Designing a nanobody against a plant DNA N(6)-methyladenine demethylase

Target, DNA N(6)-methyladenine demethylase from Mesangiospermae: MVLLKNYLSFSDQVNILKTCRDLGLGPGGFYQPGYREGASLHLKMMCLGKNWDPEKSAYEDIRSMDSVKPPMIPAEFNQLVEKAIHDSRGLIERNHKTRNAASQLPLMSPDICIVNFYSATGKLGLHQDRDETPESLKKGLPVVSFSIGNTAEFLYSDERDPENADKVLLESGDVLIFGGKSRHIFHGVKAILPDTTPHALLEETNFRPGRLNLTFRQY

Starting nanobody, numbered sequentially along the chain: QVQLVESGGGSVQAGGSLRLSCAASGVTLSGNTVGWFRQAPGKQREFVAAIFSTGGRTYYADSVKGRFTITRDNAKNTMYLQMDSLKPEDTAVYYCNALAEVRGGLYYNYWGQGTQVTVSS

Backbone model:
Amino acid sequence: MVLLKNYLSFSDQVNILKTCRDLGLGPGGFYQPGYREGASLHLKMMCLGKNWDPEKSAYEDIRSMDSVKPPMIPAEFNQLVEKAIHDSRGLIERNHKTRNAASQLPLMSPDICIVNFYSATGKLGLHQDRDETPESLKKGLPVVSFSIGNTAEFLYSDERDPENADKVLLESGDVLIFGGKSRHIFHGVKAILPDTTPHALLEETNFRPGRLNLTFRQY
Amino acid sequence: QVQLVESGGGSVQAGGSLRLSCAASGVTLSGNTVGWFRQAPGKQREFVAAIFSTGGRTYYADSVKGRFTITRDNAKNTMYLQMDSLKPEDTAVYYCNALAEVRGGLYYNYWGQGTQVTVSS
């Protein structure tokens, strides 16, 4: 698991927020999803590229709830993701003793972006990202996570045990990448820390209180 | 070898004060996100206070805001938690935490061993 602290520039964060707000108000935009057996997630969600249905734990080309095709992933988002993976591979090579350390983090071209918005009470239980194709999962193709807005208490573990999960604070502009051996970690959001969004970001975007998270994957 | 070592825990009556220290070795606290968490018996570890890497901004959980103060002494590579107006519900093991760059841009999450704080009514 690689954490790139404050990786997204201020202008990138502004562009992502404004783009997601515009897409979120349109067709294929934000909704509050249900989850297995009638439970609801404590967040709002939209998908770019392929739609992920949390009730079915499956991807589809058309949202079953309203028969709308998800918006495309903006090309600039994909460019940021591919750059983040490239930079992470370089960091791994510089910080490890072996010449092939960068190969532990596979390359990925995203065709899925799940956008989650967490309010002050938002959370997401400990889970694995396992709904991609068997080939994608076997290769350990990375999940790339952008954090924007309020700081989150992020949980992660090798086991589905929230009592013993490790915790890290993810701040606005942070990029988290898990791939290769770390592709299947259990992870979740315990809590959002209110009023932690950088002031300049609020003033530039009029972003309402919360955390915007984008997770990029390849099906 | 990275170590975070807490000290300053103990027993105090409600309304009293304690000062916790976290001395770091093998990692620099300056410029990194550092903080305090606590765990009461039978509860999950909860956030208390942090100094964020971006801008050095301090942040406090609502339950401690106005009573607790987090500071960092970069010269001593030590972080502090001043705890005033203590309440019985502040009783917990307090852990210091650092998300710190160790080598060339990679960040690792470090925890201390914890120090007990007990507040009696």

All structures and binding outcomes here are a model's predictions, not measurements.

1. Do the binder swaps F52L, Y59P and R103D help or hurt? Prediction: they help greatly. In CDR2, the smaller L52 keeps phenylalanine's contacts with target T151, E171 and T196, while P59 stays against target L193 and T196 but loses P194. In CDR3, D103 gives up a backbone hydrogen bond to target N95. Binder S53 and T54 gain hydrogen bonds to target E171, perhaps because CDR2 settles closer. No swap can take sole credit, and all three carry forward as the new parent, the design to beat.

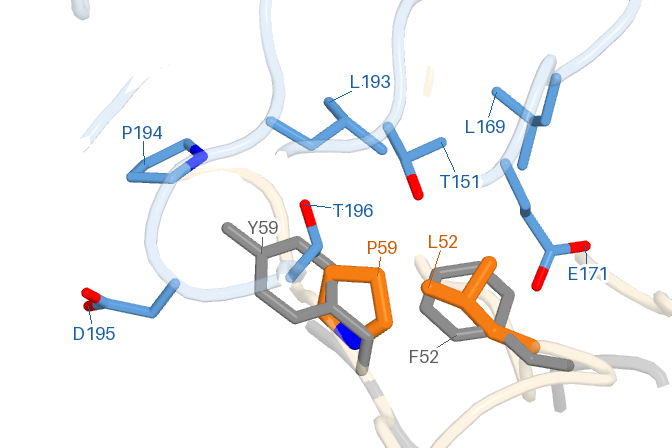
F52L and Y59P near target T151, E171, L193 and T196, with old side chains gray, new ones orange and target residues blue. Here and below, any dashes link polar atoms that lie close in one sampled model; the text counts only contacts that most of the models share.

2. Can you tell whether T54N, R57Y and L99V improve or worsen binding? Prediction: neither; they look neutral. N54 keeps a backbone hydrogen bond to target E171 and adds a bond to target S172. Y57 loses arginine's bonds to the target backbone at D195 and T197, but meets P198 and bonds to the backbone of H199. The shorter V99, in CDR3, retains target K5 while losing L3 and V168. Gains and losses may cancel, and the parent stays.

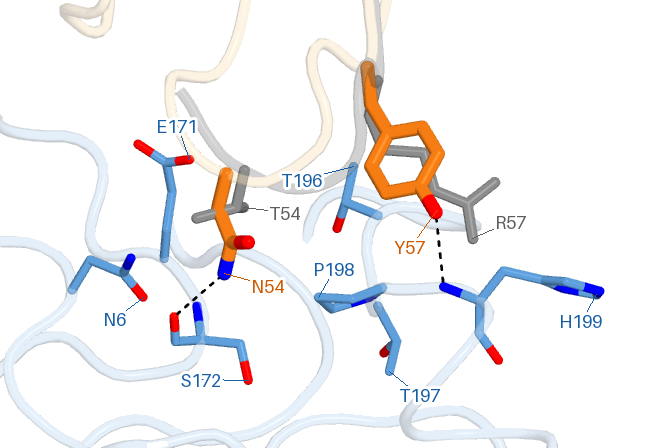
R57Y and T54N beside target E171, S172, P198 and H199.

3. Before S53R, T54N and R57S go on an order sheet, do they hurt binding? Prediction: no, they are essentially neutral. R53 trades serine's side-chain bond to target E171 for contact with target K5, and N54 bonds to target S172 and D174. Both keep their backbone bonds to E171. S57 only grazes target D195 and T196, suggesting that arginine's hydrogen bonds here are replaceable. The parent is unchanged.

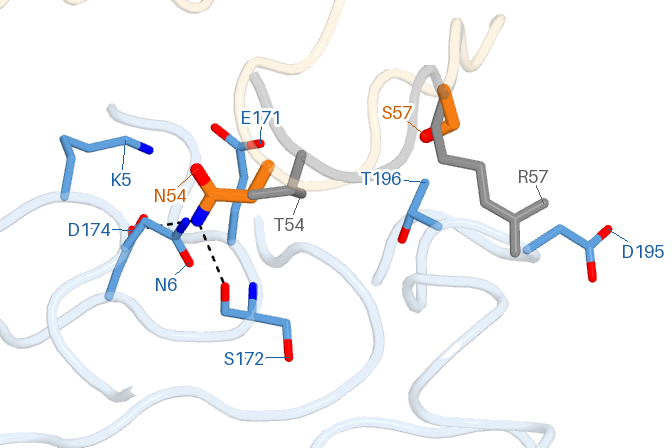
T54N and R57S among target E171, S172, D174, D195 and T196.

4. Do P59Y, D103H and Y108D make the binder stick better? Prediction: no, they make binding much worse. Y59 regains target P194, H103 bonds through its backbone to target N95, and position 108 has no lasting contact before or after. Elsewhere, binder Q44 loses its bond to target K190, and binder L52 leaves target T151. With contacts gained as well as lost, the size of the drop is unexplained. These swaps are discarded.

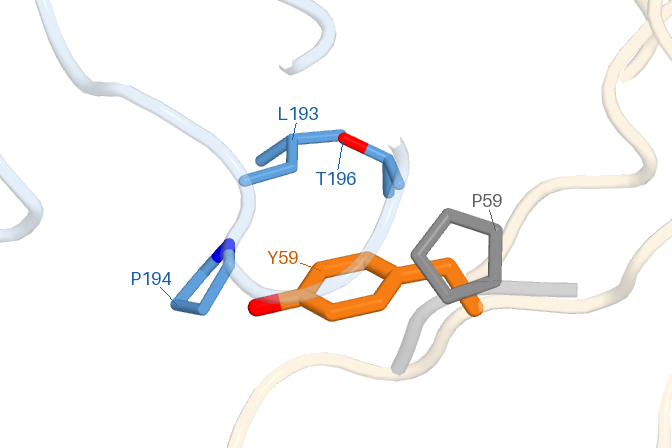
P59Y beside target L193, P194 and T196.

5. In which direction do G105W and Y108N shift affinity? Prediction: upward; affinity likely rises. G105 in CDR3 only brushes target L91 and R94, whereas tryptophan lies against target L4, Y7 and D87 and forms a backbone-to-backbone hydrogen bond with K5. Binder D103 now touches target L91 and makes a salt bridge with R94. N108 has no steady partner, so the large ring covering a partly hydrophobic patch is the likelier cause, though it is not tested alone. Both swaps enter the parent.

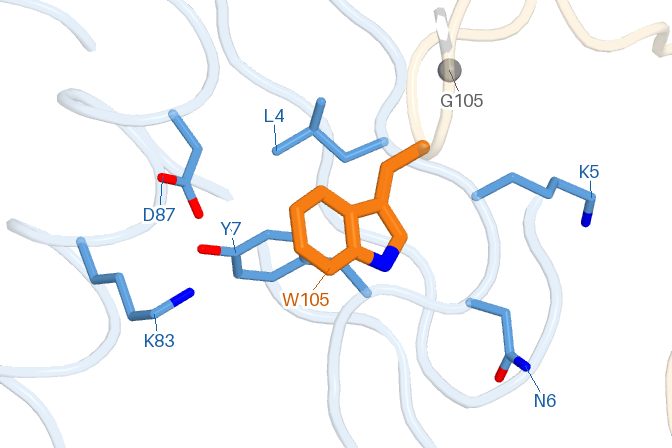
G105W near target L4, K5, Y7 and D87, with the old binder laid onto the new pose.

6. Do V102N and D103I help or hurt? Prediction: they hurt badly, leaving no reliable model of the complex. In the parent, V102 hardly reaches target N95, while D103 bonds to N95 and pairs with the positive charge of target R94. Isoleucine's side chain can do neither, a plausible cause, though V102N may contribute. Neither swap is kept.

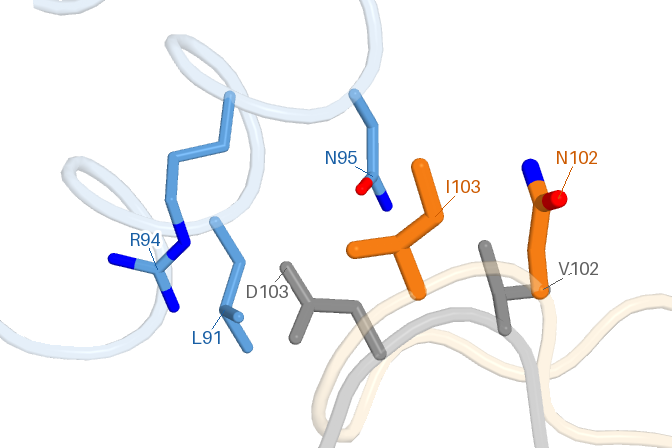
D103I and V102N near target L91, R94 and N95.

7. Does T54N alone improve or worsen binding? Prediction: neither; it looks neutral. Asparagine loses threonine's side-chain hydrogen bond to target E171, but rests against that residue and keeps the backbone bond. The side-chain bond therefore seems dispensable. The parent retains T54.

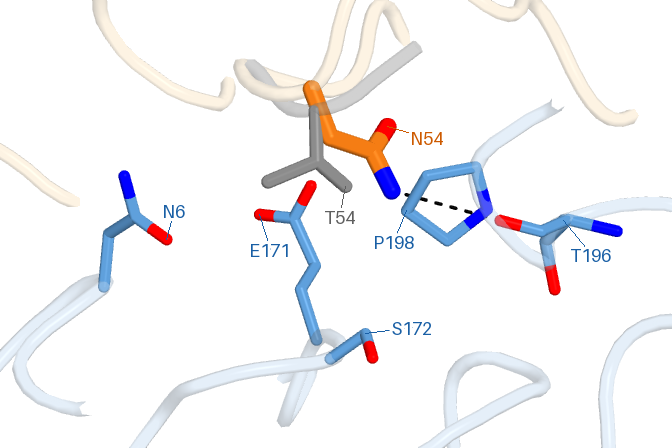
T54N beside target N6, E171 and S172.

8. Would ordering T54S mean giving up binding strength? Prediction: no, it is about the same. Serine preserves the hydroxyl and both the backbone and side-chain bonds to target E171. Threonine's extra methyl group apparently adds little, and the parent stands.

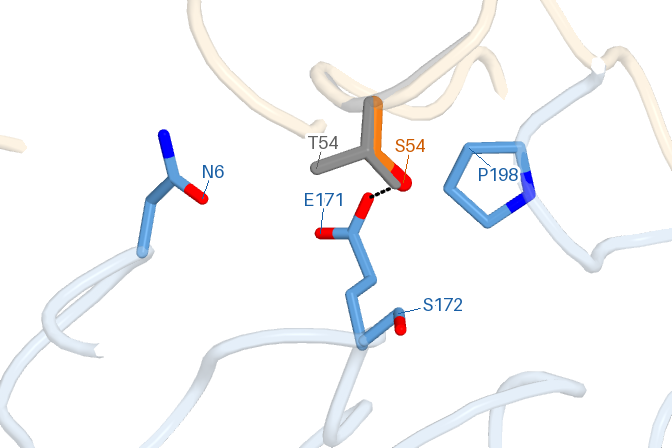
T54S near target N6, E171 and S172.

9. Does combining L52F with T54S give a tighter binder? Prediction: no, a much weaker one. F52 touches target T151, E171 and T196 just as leucine does, but binder S53 and S54 lose their bonds to E171, and binder P59 leaves target L193. Since T54S alone is neutral, the evidence points to L52F. The bulkier ring probably holds the loop away from E171. This mutant is set aside.

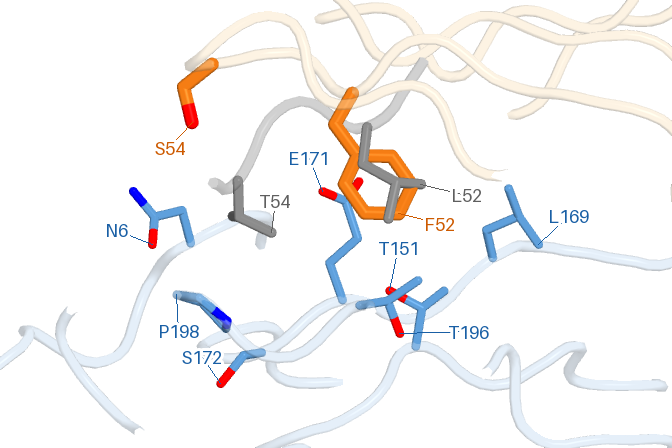
L52F and T54S among target T151, L169, E171 and T196.

10. Which way do L99Q and W105G move affinity? Prediction: sharply downward. Q99 keeps leucine's contacts with target V168 and L169, adding hydrogen bonds to target K5 and the L169 backbone. G105, however, gives up target L4, K5, Y7 and D87, and binder D103 loses its hold on target L91, R94 and N95. Removing tryptophan looks like the costly step, although this pair cannot show what each swap does. The parent remains.

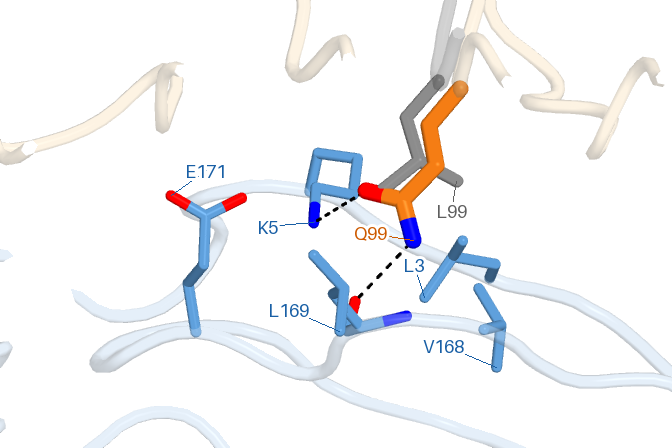
L99Q near target K5, V168 and L169.

11. Do S53R, L99I and L106D help or hurt? Prediction: they hurt a great deal. R53 keeps only the backbone bond to target E171, and I99 adds target K5 to leucine's contacts. In CDR3, D106 replaces hydrophobic contact with target L91 by a hydrogen bond to N95, while binder D103 loses L91, R94 and N95. A charge where leucine covered L91 may unsettle the loop, but no swap is isolated. None carries forward.

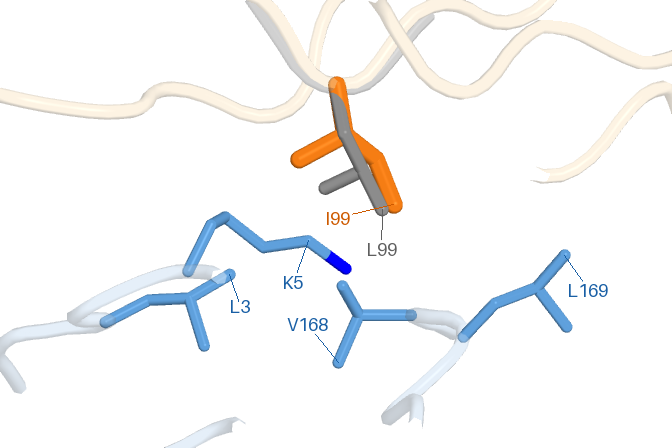
L99I beside target L3, K5, V168 and L169.

12. Can you tell whether W105I strengthens or weakens binding? Prediction: it weakens it greatly. Isoleucine still touches target L4 and Y7 and keeps the backbone bond with K5, exchanging D87 for L91. Such similar contacts hardly explain the drop. Hydrophobicity alone seems insufficient, and tryptophan's broad, flat ring may fill the site better. W105 stays.

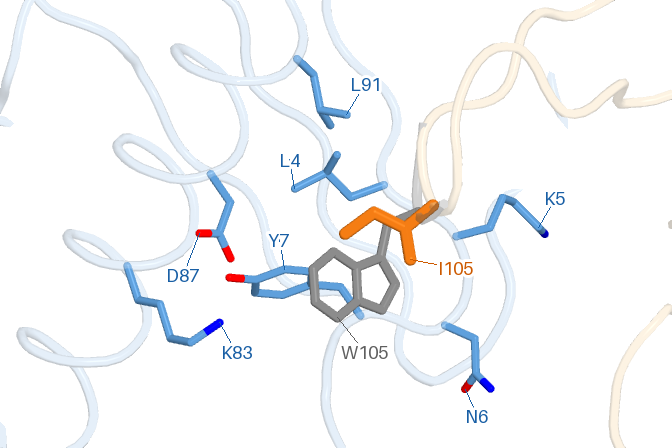
W105I among target L4, K5, Y7, D87 and L91.

13. If W105L, Y107L and N109V are up for ordering, should you expect binding to suffer? Prediction: yes, severely, with no trustworthy binding arrangement. In the parent, W105 and Y107 pair their backbones with target K5 and L3, while N109 bonds to the backbone of target K167 and touches V168. The swaps remove both aromatic rings and a polar amide from CDR3, so the blame cannot be divided. The parent is retained.

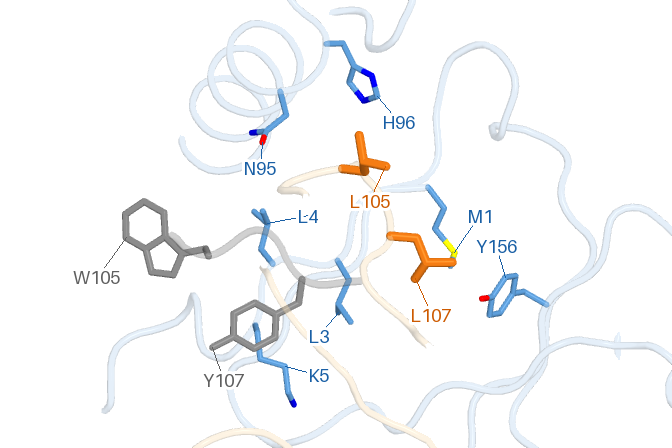
W105L and Y107L near target L3, L4 and K5, with the mutant laid onto the parent's pose.

14. Does L52V make the binder hold the target better? Prediction: no, far worse, and the model cannot place the binder with confidence. The parent's leucine lies against target T151, E171 and T196. Valine is shorter and branches nearer the backbone, so it may fail to fill that space. With phenylalanine also faring poorly, the site appears selective for size and shape. L52 is kept.

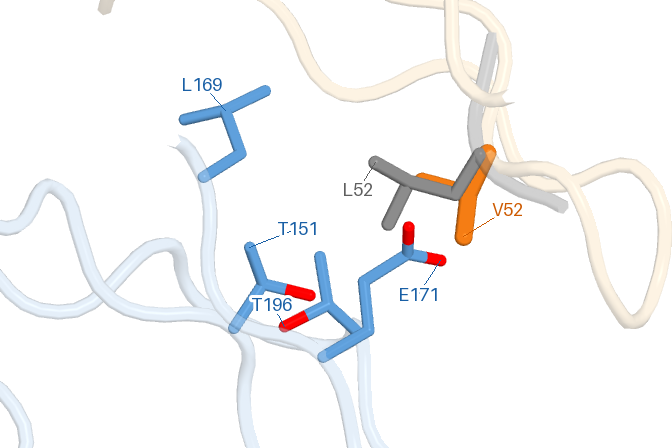
L52V near target T151, E171 and T196, with the mutant laid onto the parent's pose.

15. In which direction does L99Q alone shift affinity? Prediction: upward; affinity likely rises. Glutamine gives up leucine's contact with target V168 but hydrogen-bonds to target K5 and the L169 backbone, and binder Y107 gains side-chain contact with target L3. The amide seems to suit these polar partners better than a hydrocarbon does. This also points to W105G as the cause of mutant 10's drop. L99Q joins the parent.

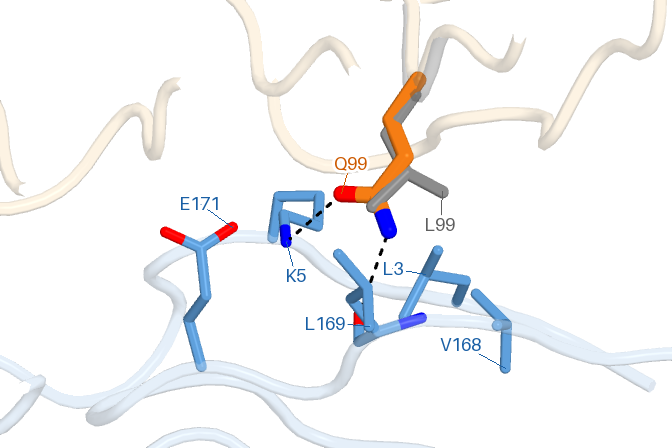
L99Q beside target L3, K5, V168 and L169.

The best design is mutant 15, carrying F52L, Y59P, L99Q, R103D, G105W and Y108N. It is predicted to bind far better than the start, with a confidently modelled interface.

Final nanobody: QVQLVESGGGSVQAGGSLRLSCAASGVTLSGNTVGWFRQAPGKQREFVAAILSTGGRTPYADSVKGRFTITRDNAKNTMYLQMDSLKPEDTAVYYCNAQAEVDGWLYNNYWGQGTQVTVSS

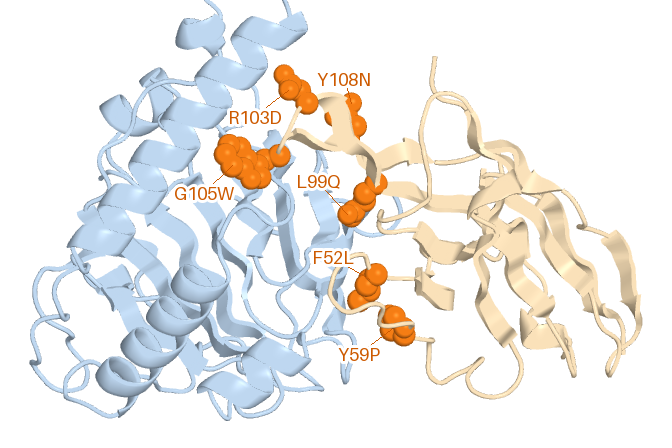
The final complex, with the target pale blue, the binder pale orange and side chains that differ from the start as orange spheres.

What does this target want from a binder? In CDR2, the predictions favor leucine at 52, apparently sized to let the backbone at 53 and 54 reach target E171. Position 54 accepts threonine, serine or asparagine, and 53 and 57 tolerate changes in combination. Proline at 59 accompanies the best designs but is never tested alone.

In CDR3, they favor tryptophan at 105 against target L4 and Y7, and glutamine at 99 bonding to target K5 and L169. With less direct evidence, they favor aspartate at 103 facing target R94, leucine at 106 on target L91, tyrosine at 107 along target L3 and K5, and asparagine at 109 by target K167. Unchanged framework residues F37, Q44, R45, F47 and W111 complete the modelled interface around target E163, D166, K167, L169, K190 and L193.

The predictions argue against phenylalanine or valine at binder position 52, a smaller residue at 105 and, more tentatively, losing the acid at 103 or adding one at 106.